Target, a WG repeat-containing protein from Flavobacterium alkalisoli: MRNIFITTLVILSSAVGAQEKSNNKPENWIKVEKDGFTGYIDEFGQEIVPAIYDDITDFGIYCPDTAVVEKDGFIGLISLIDGNQVCKPQYESMNTSDKNPNGWIMVEKDGFYGFIDCNGQEVVKPIYSNIEIATENGTEQ

Starting nanobody (VHH): EVQLVESGGGLVQTGDSLRLSCAASGSISNIYAMAWFRQAPGKQRELVARVYRHRPDTYADFAKVRFTISRDTAKQTVYLQMSSLRPEDTAVYYCAVDTLVNQYWGQGTQVTVSS

A model of the two together, with the target as the first chain:
Amino acid sequence: MRNIFITTLVILSSAVGAQEKSNNKPENWIKVEKDGFTGYIDEFGQEIVPAIYDDITDFGIYCPDTAVVEKDGFIGLISLIDGNQVCKPQYESMNTSDKNPNGWIMVEKDGFYGFIDCNGQEVVKPIYSNIEIATENGTEQ
Amino acid sequence: EVQLVESGGGLVQTGDSLRLSCAASGSISNIYAMAWFRQAPGKQRELVARVYRHRPDTYADFAKVRFTISRDTAKQTVYLQMSSLRPEDTAVYYCAVDTLVNQYWGQGTQVTVSS
């Protein structure tokens, strides 16, 4: 059963939370390619991210220490701290927007939309055919 | 800001064919997938078809036989070939372009199929 809901929400992230971090992949990681797949090794040659991904895109601006990955045509997240999957490749789209509440990432699965947080938790299950975020001149502290 | 521009909609009769096109007005890096959705009056928006760079295309059940999605990657353009149109195909058709981190939407093109 599918529902459409409209949220009028202006989310203010913590102003004191914006500070310089080393939240991209460690500088020592070396991107490698094997059979057309992408991974990372460390400066000592140890495999950190296995070369199994069709694409890896740094997500640090949106989610600290995180990268978006594509595998077998699906989208997931990995940690840039240890290379482990934060969420498995299972989504057909991800969309970040300053209109999204709480800094959530809109995800699509089987043509339905929901939200995940930066830890990969489905804070809104992807069961909605459309999510409309109505933005007003409203600010909350 | 990148805009997606749909074209090819219109009024047609049952049994006709239409070809929808959607092109990006600016450059989009690393396009992952391109899709068509539709929304009939009083109904929820639904996926029609999606073409991916690294997996087989997907189609809704109602589209599998009569519709074909295709793309021209160099032109950042997605197409929907619709054949054997029926009145129940009447809807606003929207294109979408996905990167790994963003989804861009067009404003939609009306397709009306008369009996």

The site is a set of strands and loops where acidic target residues (Asp54, Asp55, Glu70, Glu92, Glu108) mix with nonpolar ones (Phe59, Val68, Phe74, Ile75). The binder's CDR2 meets several of the acids, CDR1 rests against the surface around target Gly73, and CDR3 pairs with the target's backbone at Met94 and Thr96. Numbering runs sequentially along each chain rather than following an antibody scheme. All structures and effects on binding here are computed, with nothing measured at the bench.

The first mutant is R53M, at a CDR2 arginine that forms salt bridges with target Asp55 and Glu70. Bottom line on R53M: much poorer predicted binding than the starting design. No reliable pose emerges, probably because neutral methionine has no charge to offer those two carboxylates.

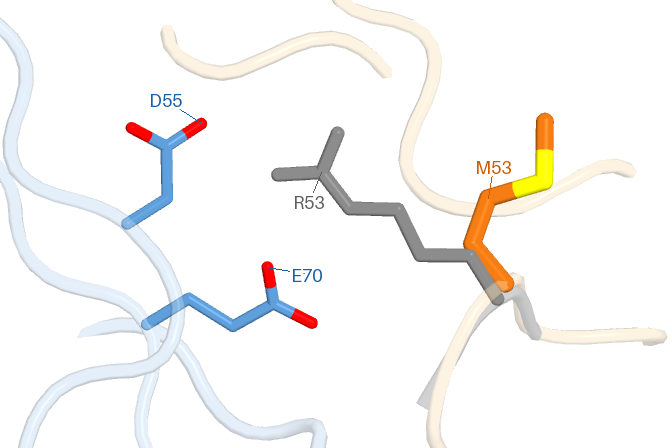
R53M overlaid on the earlier pose, with the old side chain gray, the new one orange, and target Asp55 and Glu70 blue. These views use one predicted model apiece and draw its polar contacts as dashes; the text counts only contacts that most of the models share.

Y52T replaces the neighboring tyrosine, which only grazes target Glu92. With Y52T, the binder is predicted to hold the target far less firmly. Its placement becomes uncertain, and so light a contact doesn't explain the drop. The ring may help support CDR2.

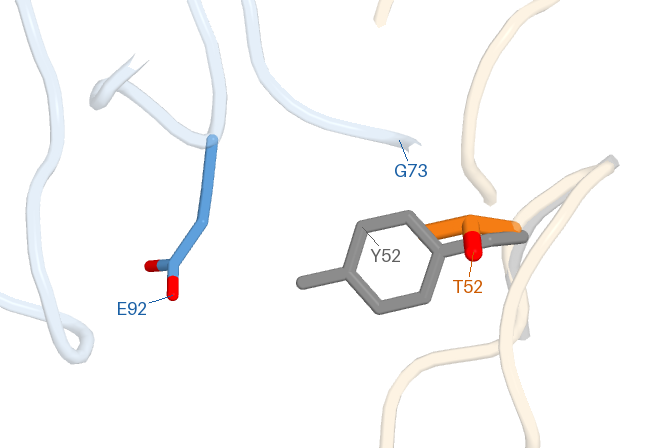
Y52T on the earlier pose, beside target Gly73 and Glu92.

N30S/R55L changes Asn30 in CDR1, which brushes target Asp55, and Arg55 in CDR2, which lies against target Gly73 and Phe74. The short version: likely much worse binding. There is no dependable complex to inspect, and this pair alone can't tell us which substitution is responsible.

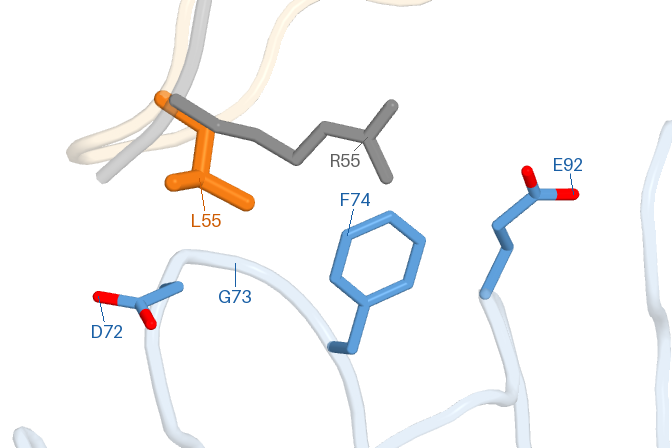
R55L on the earlier pose, with target Asp72, Gly73, Phe74 and Glu92.

H54A trims a CDR2 histidine that contacts target Asp54 and Glu70 and hydrogen bonds to the latter. This mutant's engagement with the target likely fades. Its position is unclear, but alanine presumably gives up both the ring's packing and its hydrogen bond.

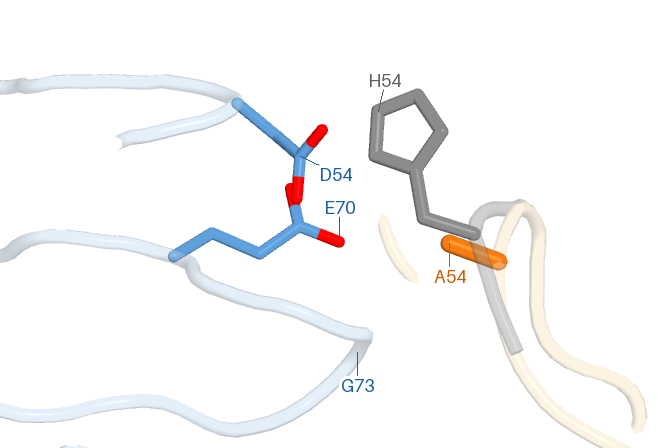
H54A with target Asp54, Glu70 and Gly73.

Next comes R55L alone, at the arginine covering target Gly73 and Phe74. The predicted effect on the binder's hold: much looser. Again no pose is convincing, so this substitution is enough to do harm without N30S. Leucine may lack the reach, or the positive charge, that suits this acidic neighborhood.

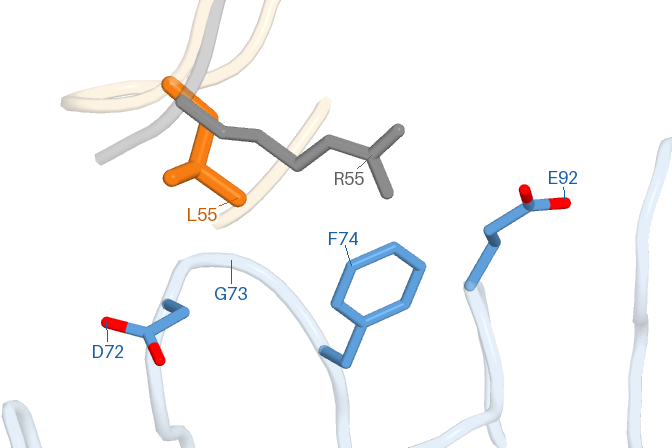
R55L overlaid on the earlier pose near target Gly73, Phe74 and Glu92.

D98R/Q103Y moves to CDR3, where Asp98 skims target Ser93, and Gln103 leans on target Asn95 and makes a backbone hydrogen bond to it. Bottom line on the pair: far poorer computed binding. With two changes and no trustworthy geometry, the cause stays open.

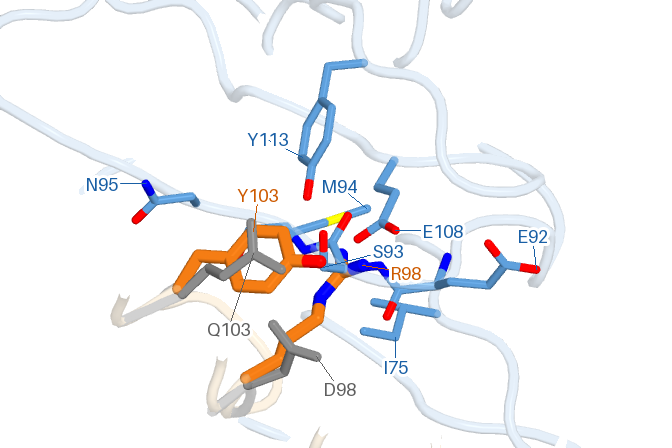
D98R/Q103Y on the earlier pose, among target residues including Ser93, Asn95, Glu108 and Tyr113.

T99L/V101W also alters CDR3. Thr99 just reaches target Met94, while Val101 sits against target Phe59 and Val68 and pairs backbone to backbone with Thr96. With these substitutions, the binder is expected to grip much less firmly. The new contacts can't be assigned. Tryptophan may be too bulky for the valine's spot, though Leu99 could also contribute.

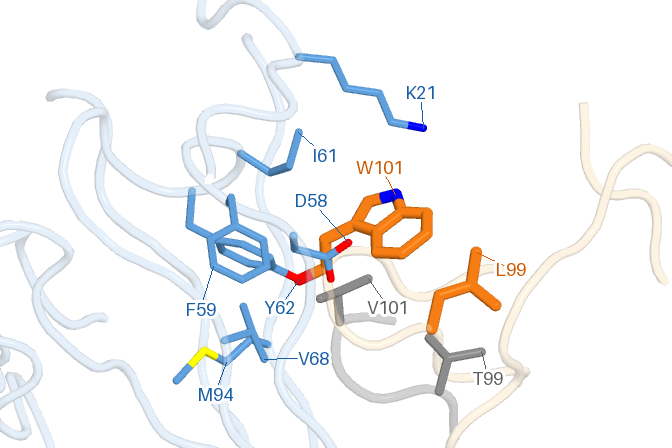
T99L/V101W with target residues including Phe59, Tyr62, Val68 and Met94.

P56A/V101T changes that same valine on target Phe59 and Val68, along with a CDR2 proline that has no lasting target contact. The short version for P56A/V101T: likely much better binding, and it replaces the starting design as the running best. Thr101 keeps the Val68 contact and the Thr96 backbone bond, Ala56 makes no steady contact, and binder Gln103 lets go of target Asn95. Those contacts don't explain the gain. Threonine offers valine's branched shape with a hydroxyl, and alanine may relax CDR2, but neither can be credited separately.

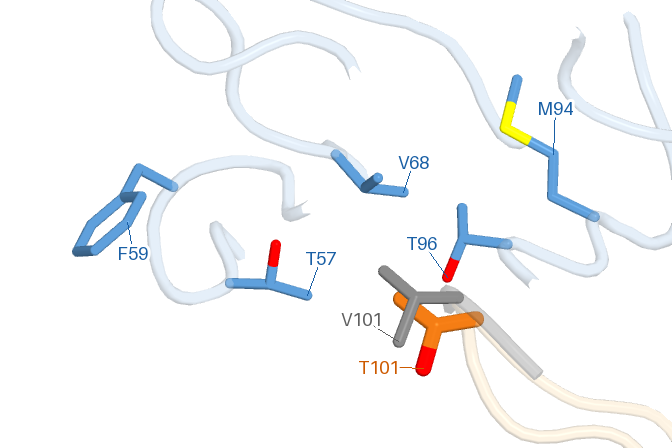
V101T with target Thr57, Phe59, Val68, Met94 and Thr96.

On that background, Q103R replaces a glutamine that now touches and hydrogen bonds to target Tyr113. The mutant's engagement likely intensifies, and Q103R joins the running best. Arg103 still bonds to Tyr113 and adds a salt bridge with target Glu108, while binder Asn102 gains a hydrogen bond to target Thr96. The new interactions plausibly outweigh what is lost: binder Gln44's contact with target Ser129, and the salt bridges from binder Arg50 and Arg55 to target Glu92.

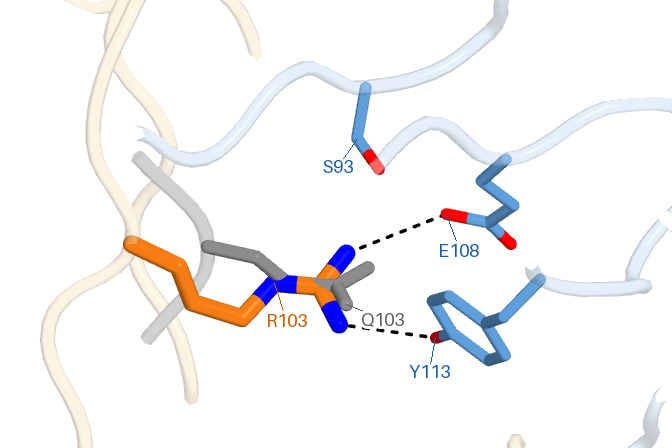
Q103R with target Ser93, Glu108 and Tyr113.

Y32W enlarges the CDR1 tyrosine that nestles against target Glu70, Gly73, Ile75 and Glu92 and hydrogen bonds to the Gly73 backbone. Effect on the modelled hold: far looser than the running best. No pose is well supported, and the larger indole may simply not fit.

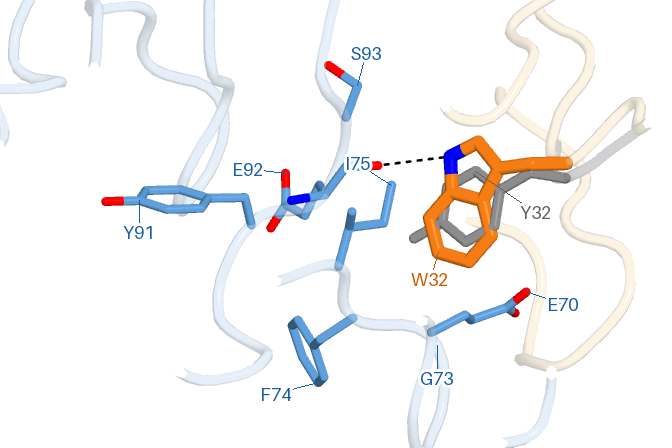
Y32W with target residues including Glu70, Gly73, Ile75 and Glu92.

R53D reverses the charge on the arginine bridging target Asp55 and Glu70. Bottom line on R53D: much poorer predicted binding. The binder finds no clear placement, and aspartate would be expected to repel both acids. Together with R53M, this suggests the position needs its positive charge.

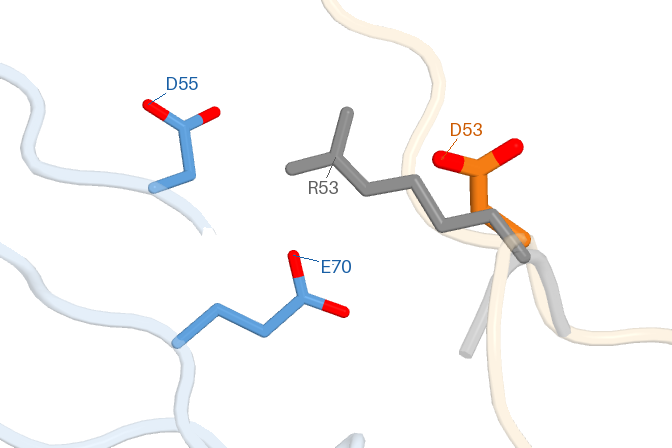
R53D on the earlier pose, with target Asp55 and Glu70.

R55N/T101S shortens both the arginine on target Gly73 and Phe74 and the threonine that, in the running best, contacts target Phe59 and Val68 and bonds to Thr96. With this pair, the binder is predicted to hold on far less firmly. The geometry is unresolved. Each substitution could cost packing, through asparagine's shorter reach or serine's missing methyl group.

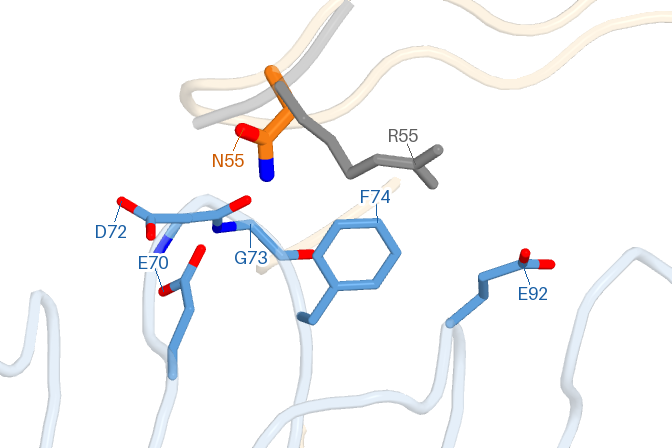
R55N on the earlier pose, near target Asp72, Gly73, Phe74 and Glu92.

R50G removes the CDR2 side chain that forms a salt bridge with target Glu108. The short version: likely much worse binding. No credible pose results. Losing the charge pair is the obvious candidate, although glycine could also make the binder's backbone too flexible.

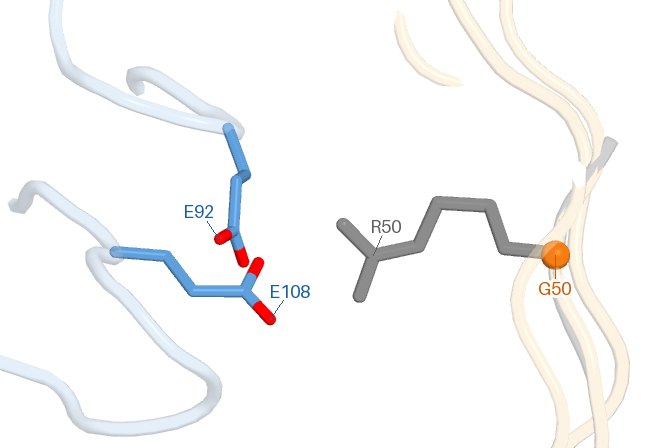
R50G on the earlier pose, with target Glu92 and Glu108.

Y32S puts a small polar residue in place of the ring lying on target Glu70, Gly73, Ile75 and Glu92. Engagement with the target likely fades sharply. Ser32 manages only a glancing contact with Glu70, which suggests that a hydroxyl is no replacement for the ring's surface.

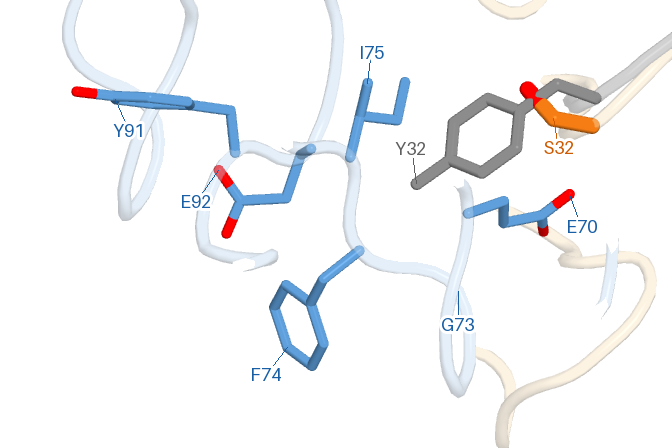
Y32S with target residues including Glu70, Gly73, Ile75 and Glu92.

L100V shortens the CDR3 leucine seated among target Asp55, Val68, Glu70 and Ile75. Effect on the computed hold: much looser. Its contacts can't be read with confidence, but valine, one carbon smaller and branched nearer the backbone, probably can't span the same patch.

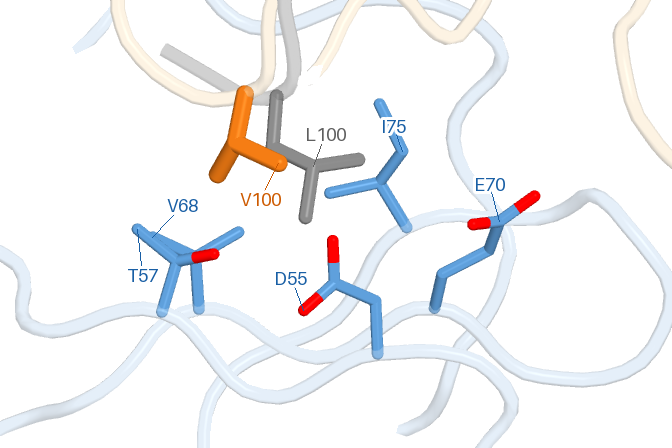
L100V on the earlier pose, with target Asp55, Thr57, Val68, Glu70 and Ile75.

R55Y/R103N swaps two arginines, the first lying on target Gly73 and Phe74, the second bonded to target Glu108 and Tyr113. Bottom line: far poorer modelled binding. The complex is ill defined. Removing two positive charges opposite an acidic surface is a plausible cause, though their shares can't be separated.

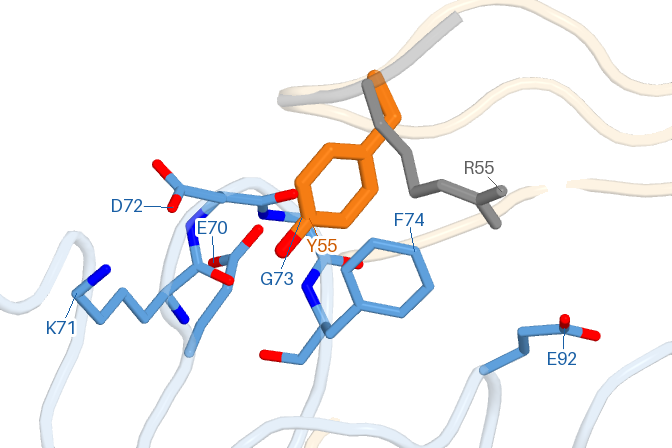
R55Y on the earlier pose, near target Glu70, Gly73, Phe74 and Glu92.

Y32F/Y52F takes the hydroxyl off two tyrosines: Tyr32, which covers target Glu70, Gly73, Ile75 and Glu92 and bonds to the Gly73 backbone, and Tyr52, which grazes Glu92. With Y32F/Y52F, the binder is predicted to hold the target more firmly, and both are kept. Phe32 retains its packing on Glu70, Gly73 and Ile75 without the hydrogen bond, Phe52 lightly meets Gly73 and Glu92, and binder Arg50 regains its salt bridge to target Glu92. The rings appear to matter more than the hydroxyls, whose removal may free Glu92 for that pairing, but neither substitution is tested alone.

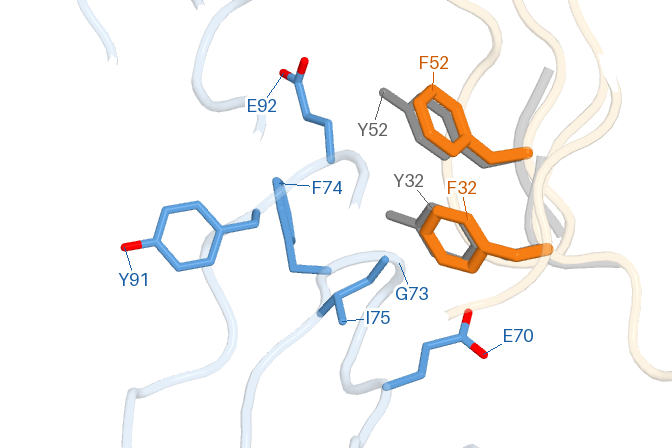
Y32F/Y52F with target Glu70, Gly73, Phe74, Ile75, Tyr91 and Glu92.

The overall best is Y32F/Y52F/P56A/V101T/Q103R, which has a confidently modelled interface and far better predicted binding than the start.

Its sequence: EVQLVESGGGLVQTGDSLRLSCAASGSISNIFAMAWFRQAPGKQRELVARVFRHRADTYADFAKVRFTISRDTAKQTVYLQMSSLRPEDTAVYYCAVDTLTNRYWGQGTQVTVSS

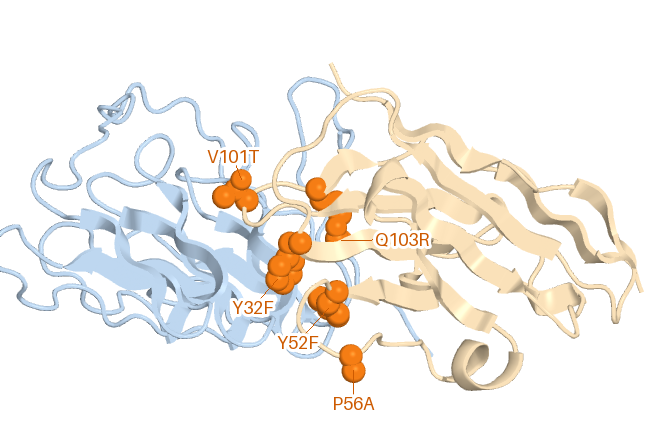
The whole final complex, with the target pale blue, the binder pale orange, and side chains that differ from the start as orange spheres.

For this target, the predictions favor positive charges facing the acids: binder Arg53 at target Asp55 and Glu70, Arg50 at target Glu92 and Glu108, and Arg103 at target Glu108 and Tyr113. They also favor keeping binder His54 against target Asp54 and Glu70, and Arg55 across target Gly73 and Phe74.

The packing positions appear sensitive to size. The preferred binder has six-membered aromatic rings at 32 and 52, and leucine at 100 on target Val68 and Ile75. At 101 it has a small branched residue, best as threonine alongside Ala56, which joins Asn102 in hydrogen bonding to target Thr96. The predictions argue against neutralizing or reversing the interface arginines, enlarging the ring at 32, removing either ring, or shortening Leu100. Tryptophan and serine at 101 also look worth avoiding, though that evidence comes only from double mutants.